# Mutating a minibinder against dTDP-4-dehydrorhamnose 3,5-epimerase

The target was dTDP-4-dehydrorhamnose 3,5-epimerase: MRFAPTAVAGAFVVEVEVRADDRGMFARTFCAESFAAHGLASVYPQCNLSQNHRRGTLRGMHYQADPKPEAKLVRAVRGRVFDVALDLRRESPTYLKWASVELDATIHNAFYIPAGCAHGFLTLEDDCELFYQMSAIYLPELARGVRWDDPAFSIAWPFTPSVISERDVALESYSQEKSL

The starting binder was: MLDLEAMSVEKDGFKVFLTEVGERVYVVGEVNGNQAPSLAENFDDYTEEQVYEYLERELRRFREAYDAQNQ

Modelled complex:
């Protein structure tokens, strides 16, 4: 298992080591010891699945606020997505920077997104499915978001989304003065 | 035997370069301290010139995506 740093401090591309034979392949997708040795969250009390029917489906940008922020380990189990971490940690050396990774179910790569970062994605094909491992239990009263298209971030989405939920469209523009 | 990690193109604040992660090669678009890695092509049969032509196409694609989102 390999960990590649990104433009967001503590956010990593995670590569699996594939063992292949005539039946197919086997790969370890998570190891608590390996993650702990790299200083990454190693306990994931909740896992989620999202199914996205159409290419151009955007979800985000979402995070969970203090006192229960969450790290995420995200992979595509079907299709390909443009996956994004946005650093909203005010004391971070990479505050307001973003990093993306193209997650591809055929290569089984993943994106580790630290607590305090917002997450979003854009599907690159029809019928994409993402599997999430979350380092905190979901608490709806702490659920937060920022707009995917806020010019304060200038996220380089590969094309204009065609499907966005009403909730995500209604997210407010980010303001550093509102940093809570 | 090409030194892929020494190869990059840069224009007007946009940079594209290659990085190796395990056995995979990623092409990374970079602008204003932000990065977008994606899986690169297989370069086993590429000349150095062909790799740079690939990087130039990736730079234009990345710049177009960035510019479209920033109006």

All structures, and all judgments of whether a mutation changed binding, were computed rather than measured.

## 1. Arg24 and Ala36

The binder bearing serine in place of Arg24 and isoleucine in place of Ala36 was predicted to fall far below the starting design, which remained the incumbent. Arg24, on the binder's third strand, had rested against target Glu15 and Ile107, while Ala36, on the fourth, had only grazed target Trp98 and Ser100. The mutant could not be placed reliably on the target, and neither mutation could be blamed alone.

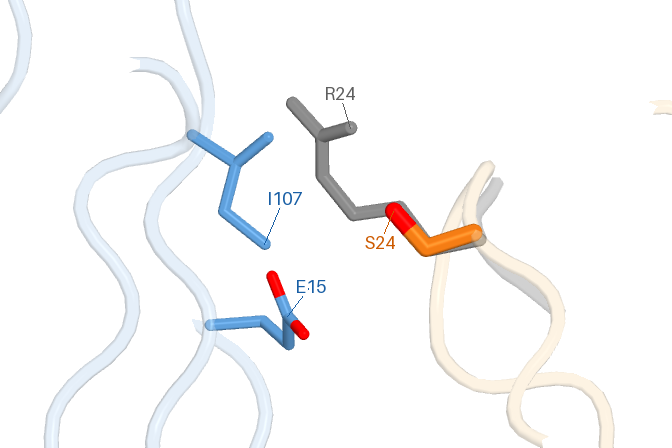
Serine (orange) in place of Arg24 (gray) is overlaid on the incumbent's pose, with target Glu15 and Ile107 in blue. Here and below, any dashes link polar atoms that lie close in one sampled model; a bond that most other predictions lack is treated as absent in the text.

## 2. Ala36 and Asn70

With threonine in place of both Ala36 and Asn70, predicted affinity dropped steeply. Asn70, on the binder's helix, had hydrogen-bonded to target Ser154. No dependable complex emerged, so losing that bond and crowding position 36 with a branched side chain were both possible causes.

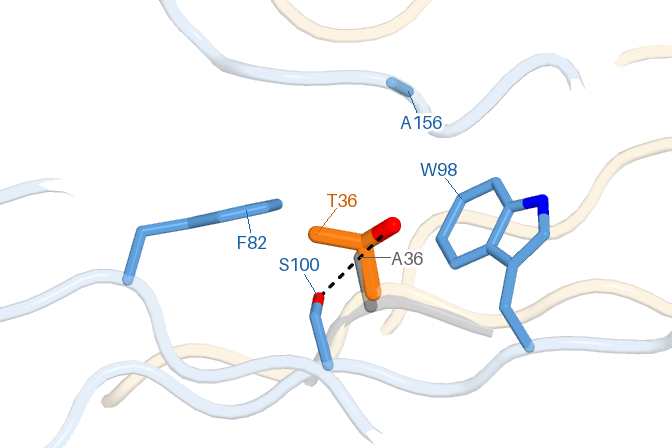
Threonine in place of Ala36 is shown with target Phe82, Trp98, Ser100 and Ala156.

## 3. Gln35 and Tyr66

The binder received histidine in place of Gln35 and glutamine in place of Tyr66. Its modelled grip loosened greatly. Gln35 had paired the fourth strand's backbone with target Trp98 and Ser100, while touching target Ala7 and hydrogen-bonding to its backbone. Tyr66, on the helix, had leaned on target Ser154 and Ala156. Two patches thus changed together, and the mutant's placement was uncertain.

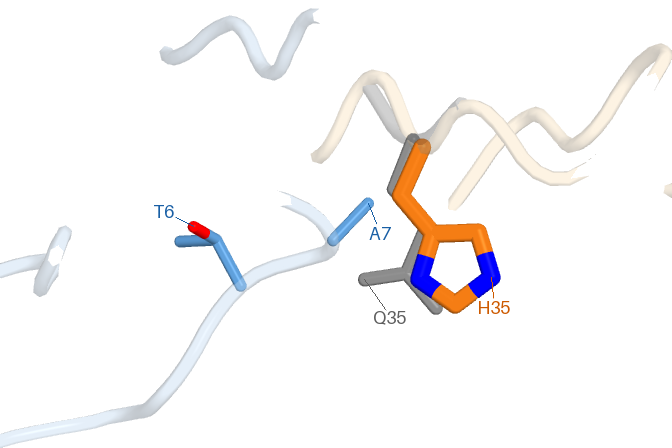
Histidine in place of Gln35 is shown with target Thr6 and Ala7.

## 4. Ala65 and Gln69

The binder bearing isoleucine in place of Ala65 and asparagine in place of Gln69 outperformed the incumbent in the prediction, and both helix mutations were carried forward. Ala65 had scarcely reached the facing target loop, whereas the larger Ile65 settled against its Ala156 and Pro158. Asn69 kept glutamine's contacts with target Ala156 and Trp157 and added a hydrogen bond to the Trp157 backbone.

Elsewhere, binder Ala36 closed on target Trp98, but binder Tyr26 and Tyr66 lost their packing against target Val13 and Ala156, respectively, and binder Pro37 lost its backbone bond to target Glu102. Better nonpolar packing, the new hydrogen bond, or both may have outweighed those losses.

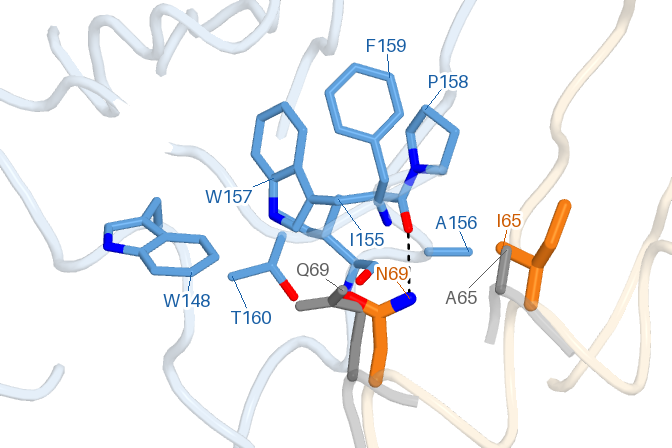
Isoleucine in place of Ala65 and asparagine in place of Gln69 are shown with target Trp148 and Ile155 through Thr160.

## 5. Gly22

Where aspartate stood in place of Gly22, computed affinity fell sharply. This binder loop residue had lightly brushed target Arg2, and the mutant had no trustworthy bound arrangement. The loop may have needed glycine's backbone freedom, or nearby target glutamates may have repelled the new negative charge.

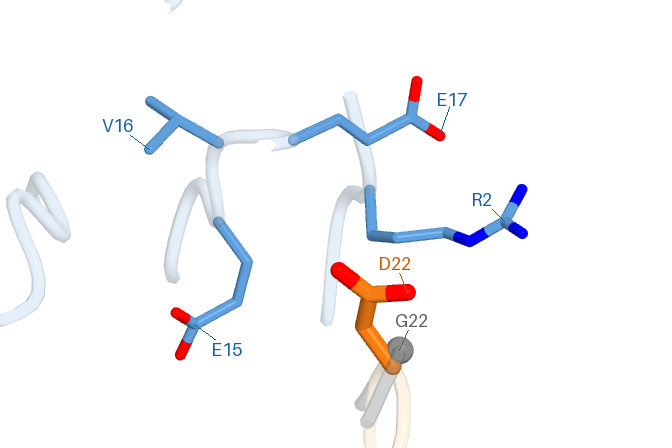
Aspartate in place of Gly22 is shown with target Arg2, Glu15, Val16 and Glu17.

## 6. Asn34 and Asn69

The binder was given valine in place of Asn34 and phenylalanine in place of Asn69. Its predicted hold became far weaker. Asn34, on the fourth strand, had lain against target Lys97 and Trp98 and hydrogen-bonded to the latter, while Asn69 had bonded to the target's Trp157 backbone. Neither new side chain could supply such bonds, a plausible cause, although no reliable complex showed what happened.

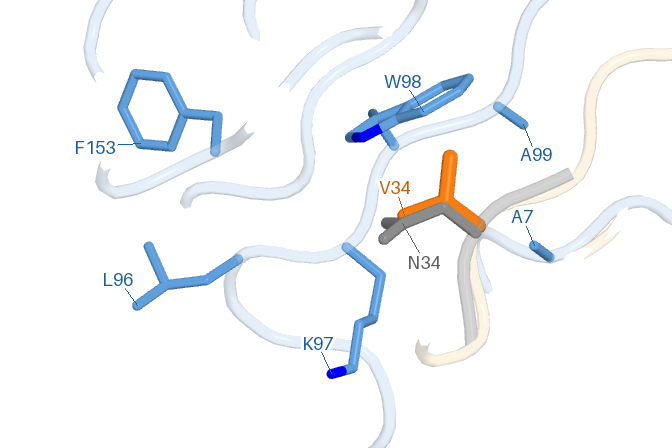
Valine in place of Asn34 is overlaid on the incumbent's pose, with target residues including Lys97 and Trp98.

## 7. Arg24

The binder bearing alanine in place of Arg24 was predicted to underperform the incumbent. There, arginine had formed a salt bridge with target Glu15 and lain against both it and target Ile107. Alanine hardly reached Glu15, suggesting that arginine's length and positive charge had been useful.

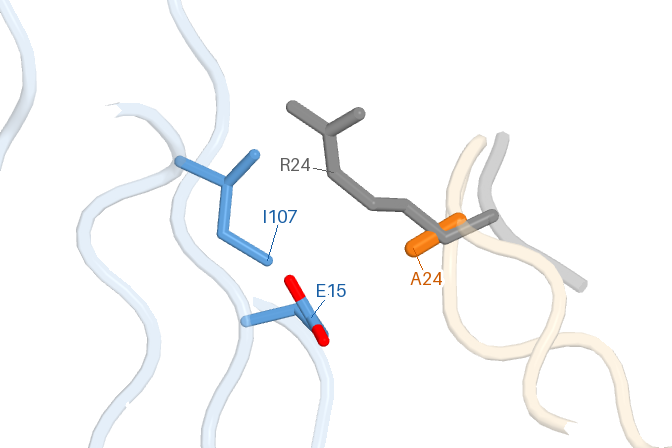
Alanine in place of Arg24 is shown with target Glu15 and Ile107.

## 8. Asn34

With tyrosine in place of Asn34, modelled affinity plunged. The mutant could not be positioned with confidence. Tyrosine could form hydrogen bonds, unlike the valine tried earlier, but probably neither could reproduce the fit of a compact amide against target Trp98.

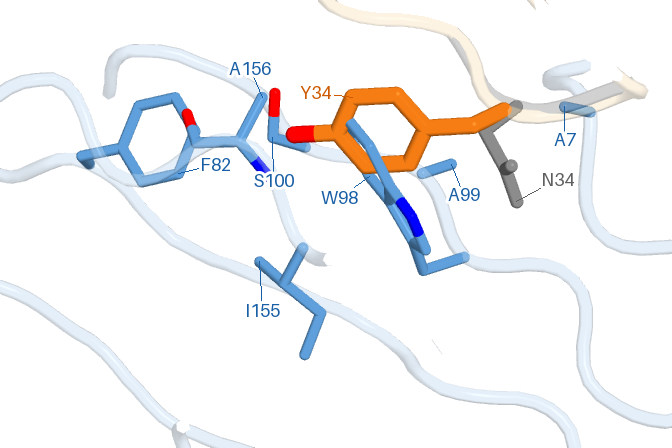
Tyrosine in place of Asn34 is overlaid on the incumbent's pose, with target residues including Ala7, Trp98 and Ser100.

## 9. Ala36 and Phe62

The binder took isoleucine in place of Ala36 and tyrosine in place of Phe62. Its predicted grip slackened greatly. Ala36 had sat against target Trp98, and Phe62, on the helix, had just skimmed target Ala156. The new contacts were uncertain. A branched residue at position 36 again accompanied a large loss, hinting at limited room, though never as a lone mutation.

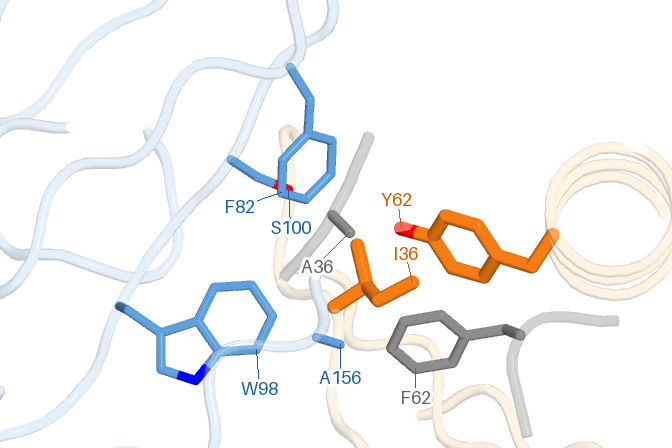
Isoleucine in place of Ala36 and tyrosine in place of Phe62 are shown with target Phe82, Trp98, Ser100 and Ala156.

## 10. Val21

The binder bearing asparagine in place of Val21 was predicted to perform about like the incumbent, which was retained. Val21, on the second strand, had touched target Ala4 and Glu15, and asparagine kept only Glu15. Binder Arg24 also lost its packing against Glu15, and binder Tyr26 its hydrogen bond to target Asn109. The contacts did not explain why these losses cost so little.

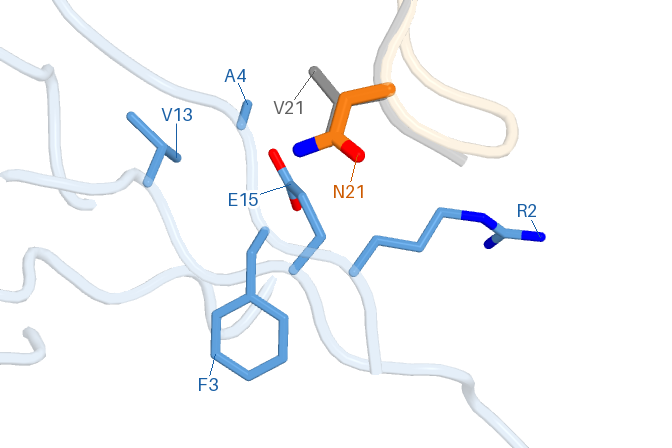
Asparagine in place of Val21 is shown with target Arg2, Phe3, Ala4, Val13 and Glu15.

## 11. Gln35

Where histidine in place of Gln35 was the only mutation, predicted affinity fell heavily. No convincing complex was found, as in the third mutant, but this time binder Tyr66 was intact. The rigid ring probably could not reproduce the flexible glutamine's fit and hydrogen bond at target Ala7.

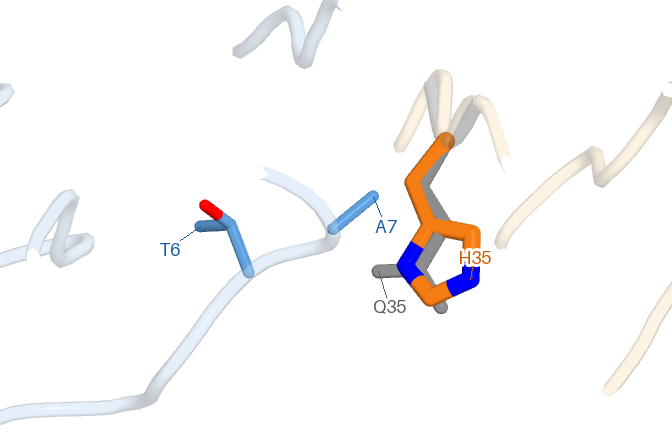
Histidine in place of Gln35 is shown beside target Thr6 and Ala7.

## 12. Ile65

The binder was altered to carry leucine in place of Ile65. Its computed grip became much looser. Isoleucine had met both Ala156 and Pro158 of the target, whereas leucine met only Pro158. Because the two side chains were equal in size and similarly nonpolar, the position of the branch seemed to matter.

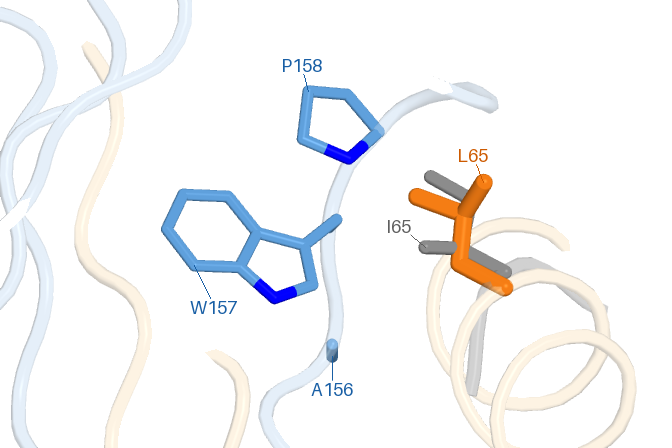
Leucine in place of Ile65 is shown with target Ala156, Trp157 and Pro158.

## 13. Tyr26 and Phe62

The binder bearing phenylalanine in place of Tyr26 and tyrosine in place of Phe62 trailed far behind the incumbent in the prediction. Tyr26, on the third strand, had hydrogen-bonded to target Glu15 and Asn109. Removing its hydroxyl was a plausible cause, but the mutant's placement was unreliable, and Tyr62 had also featured in an earlier large loss.

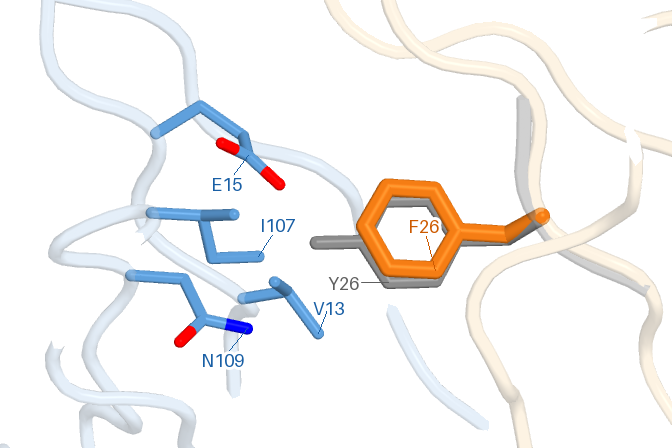
Phenylalanine in place of Tyr26 is overlaid on the incumbent's pose, with target Val13, Glu15, Ile107 and Asn109.

## 14. Val21

With histidine in place of Val21, expected affinity declined sharply. Histidine kept the contact with target Ala4 but gave up Glu15, the reverse of asparagine. Binder Arg24 and Tyr26 suffered the same losses as with asparagine, and binder Gln35 additionally lost its bond to the target's Ala7 backbone. The bulkier ring may have displaced the binder enough to disturb both Glu15 and Ala7 contacts.

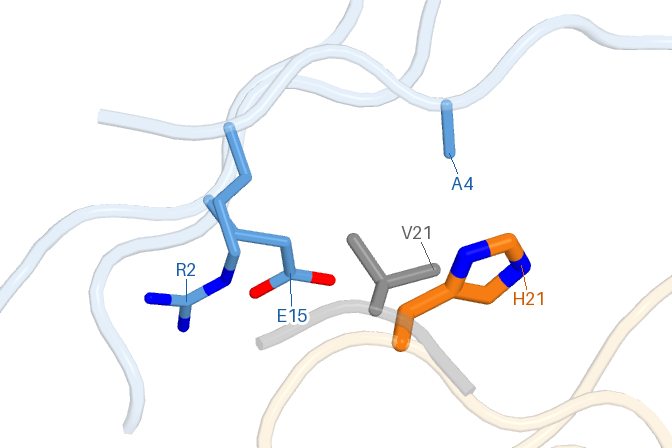
Histidine in place of Val21 is shown with target Arg2, Ala4 and Glu15.

## 15. Tyr26

The binder received lysine in place of Tyr26. Its modelled hold weakened drastically. Although lysine offered a charge complementary to target Glu15, no credible bound structure resulted. The site apparently preferred a rigid ring presenting a hydroxyl to both Glu15 and Asn109 of the target.

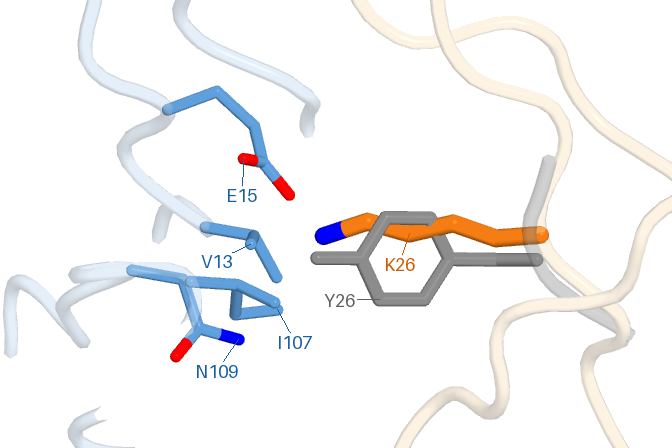
Lysine in place of Tyr26 is overlaid on the incumbent's pose, with target Val13, Glu15, Ile107 and Asn109.

## 16. Leu39

The binder bearing proline in place of Leu39 was predicted to outperform the incumbent by a wide margin, and replaced it. On the fourth strand, leucine had contacted target Ile107, and proline reached target Glu102 as well. Binder Pro37 regained its backbone bond to Glu102, binder Tyr26 returned to target Val13, and binder Val21 met target Arg2, although binder Ala36 eased away from target Trp98. Proline often disrupts strands, but here its ring may have held the backbone in a shape suited to pairing.

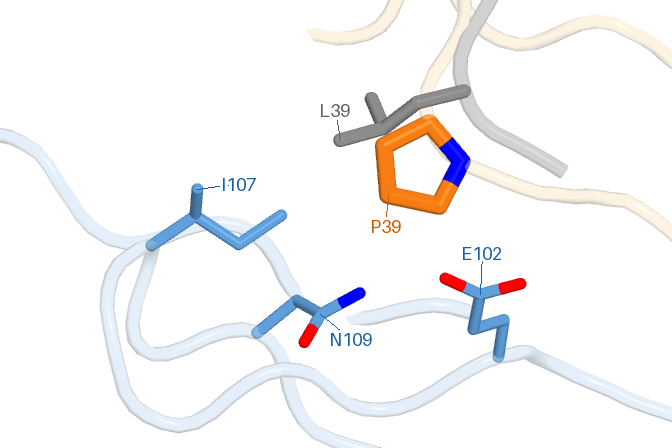
Proline in place of Leu39 is shown with target Glu102, Ile107 and Asn109.

## 17. Tyr26 and Gln35

With asparagine in place of Tyr26 and phenylalanine in place of Gln35, predicted affinity sank far below the incumbent's. The bound arrangement was unresolved. Asparagine was probably too short to bridge target Glu15 and Asn109, and phenylalanine had no side-chain group to hydrogen-bond with target Ala7. Either mutation might have sufficed.

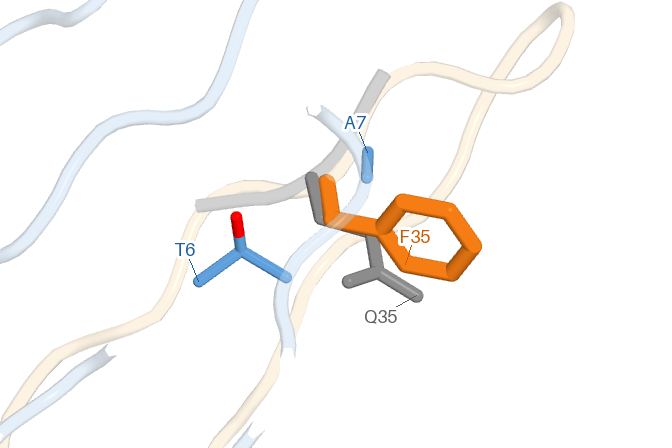
Phenylalanine in place of Gln35 is overlaid on the incumbent's pose, with target Thr6 and Ala7.

## 18. Pro37 and Ser38

The binder took isoleucine in place of Pro37 and lysine in place of Ser38. Its predicted grip tightened, and both fourth-strand mutations were kept. Pro37 had rested on target Ser100 and made a backbone bond with target Glu102. Ile37 nestled against target Thr6, Val13 and Val101 and made backbone bonds with both Ser100 and Glu102, presumably using the amide hydrogen that proline lacked.

Lys38 lay against Glu102, which serine had only brushed, though no salt bridge was seen. Binder Ala36 also returned to target Trp98. The gain could not be assigned to either mutation alone.

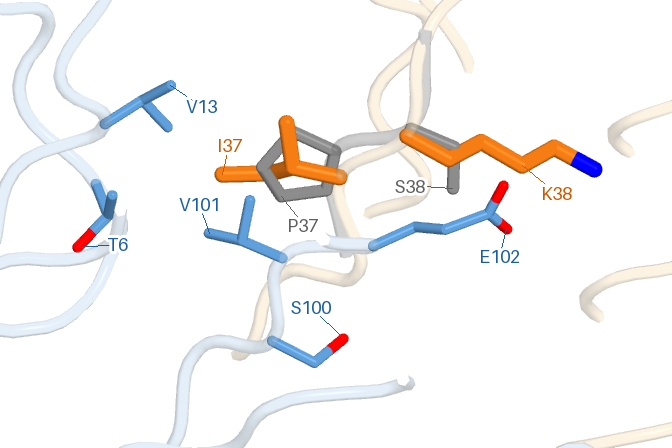
Isoleucine in place of Pro37 and lysine in place of Ser38 are shown with target Thr6, Val13, Ser100, Val101 and Glu102.

## The final design and the target's preferences

The best design carried Ile37, Lys38, Pro39, Ile65 and Asn69, and was predicted to bind far better than the start: MLDLEAMSVEKDGFKVFLTEVGERVYVVGEVNGNQAIKPAENFDDYTEEQVYEYLERELRRFREIYDANNQ

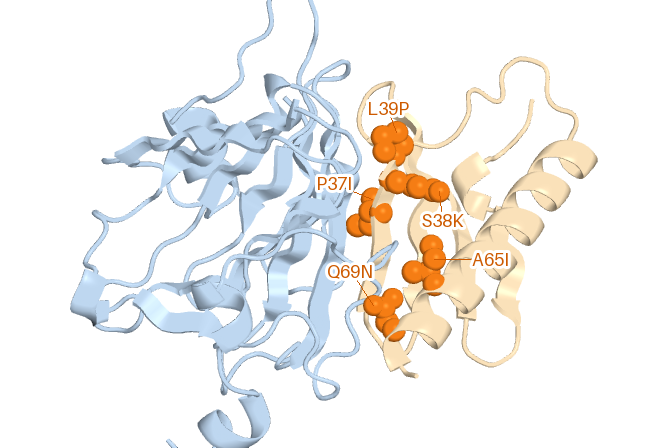
The final complex is shown with the target pale blue, the binder pale orange and the side chains that differ from the start as orange spheres.

The predictions favored a binder whose fourth strand paired with the backbone of target Trp98, Ser100 and Glu102. Along that strand they preferred the amides of Asn34 and Gln35, probably a small residue at 36, nonpolar Ile37 together with the long Lys38, and proline at 39.

Around target Glu15, they favored a compact residue at binder position 21, the positive Arg24, and Tyr26 with its hydrogen-bonding hydroxyl. Against the target loop from Ala156 to Pro158, they favored binder Ile65 and Asn69 as a pair, one supplying nonpolar packing and the other a bond to the target's backbone.

Single mutations in the binder argued against histidine at 21 or 35, aspartate at 22, alanine at 24, lysine at 26, tyrosine at 34 and leucine at 65. Branched residues at 36 and tyrosine at 62 were suspect only from paired mutations. Overall, the predictions favored exact shape and well-placed hydrogen bonds over added bulk or complementary charge alone.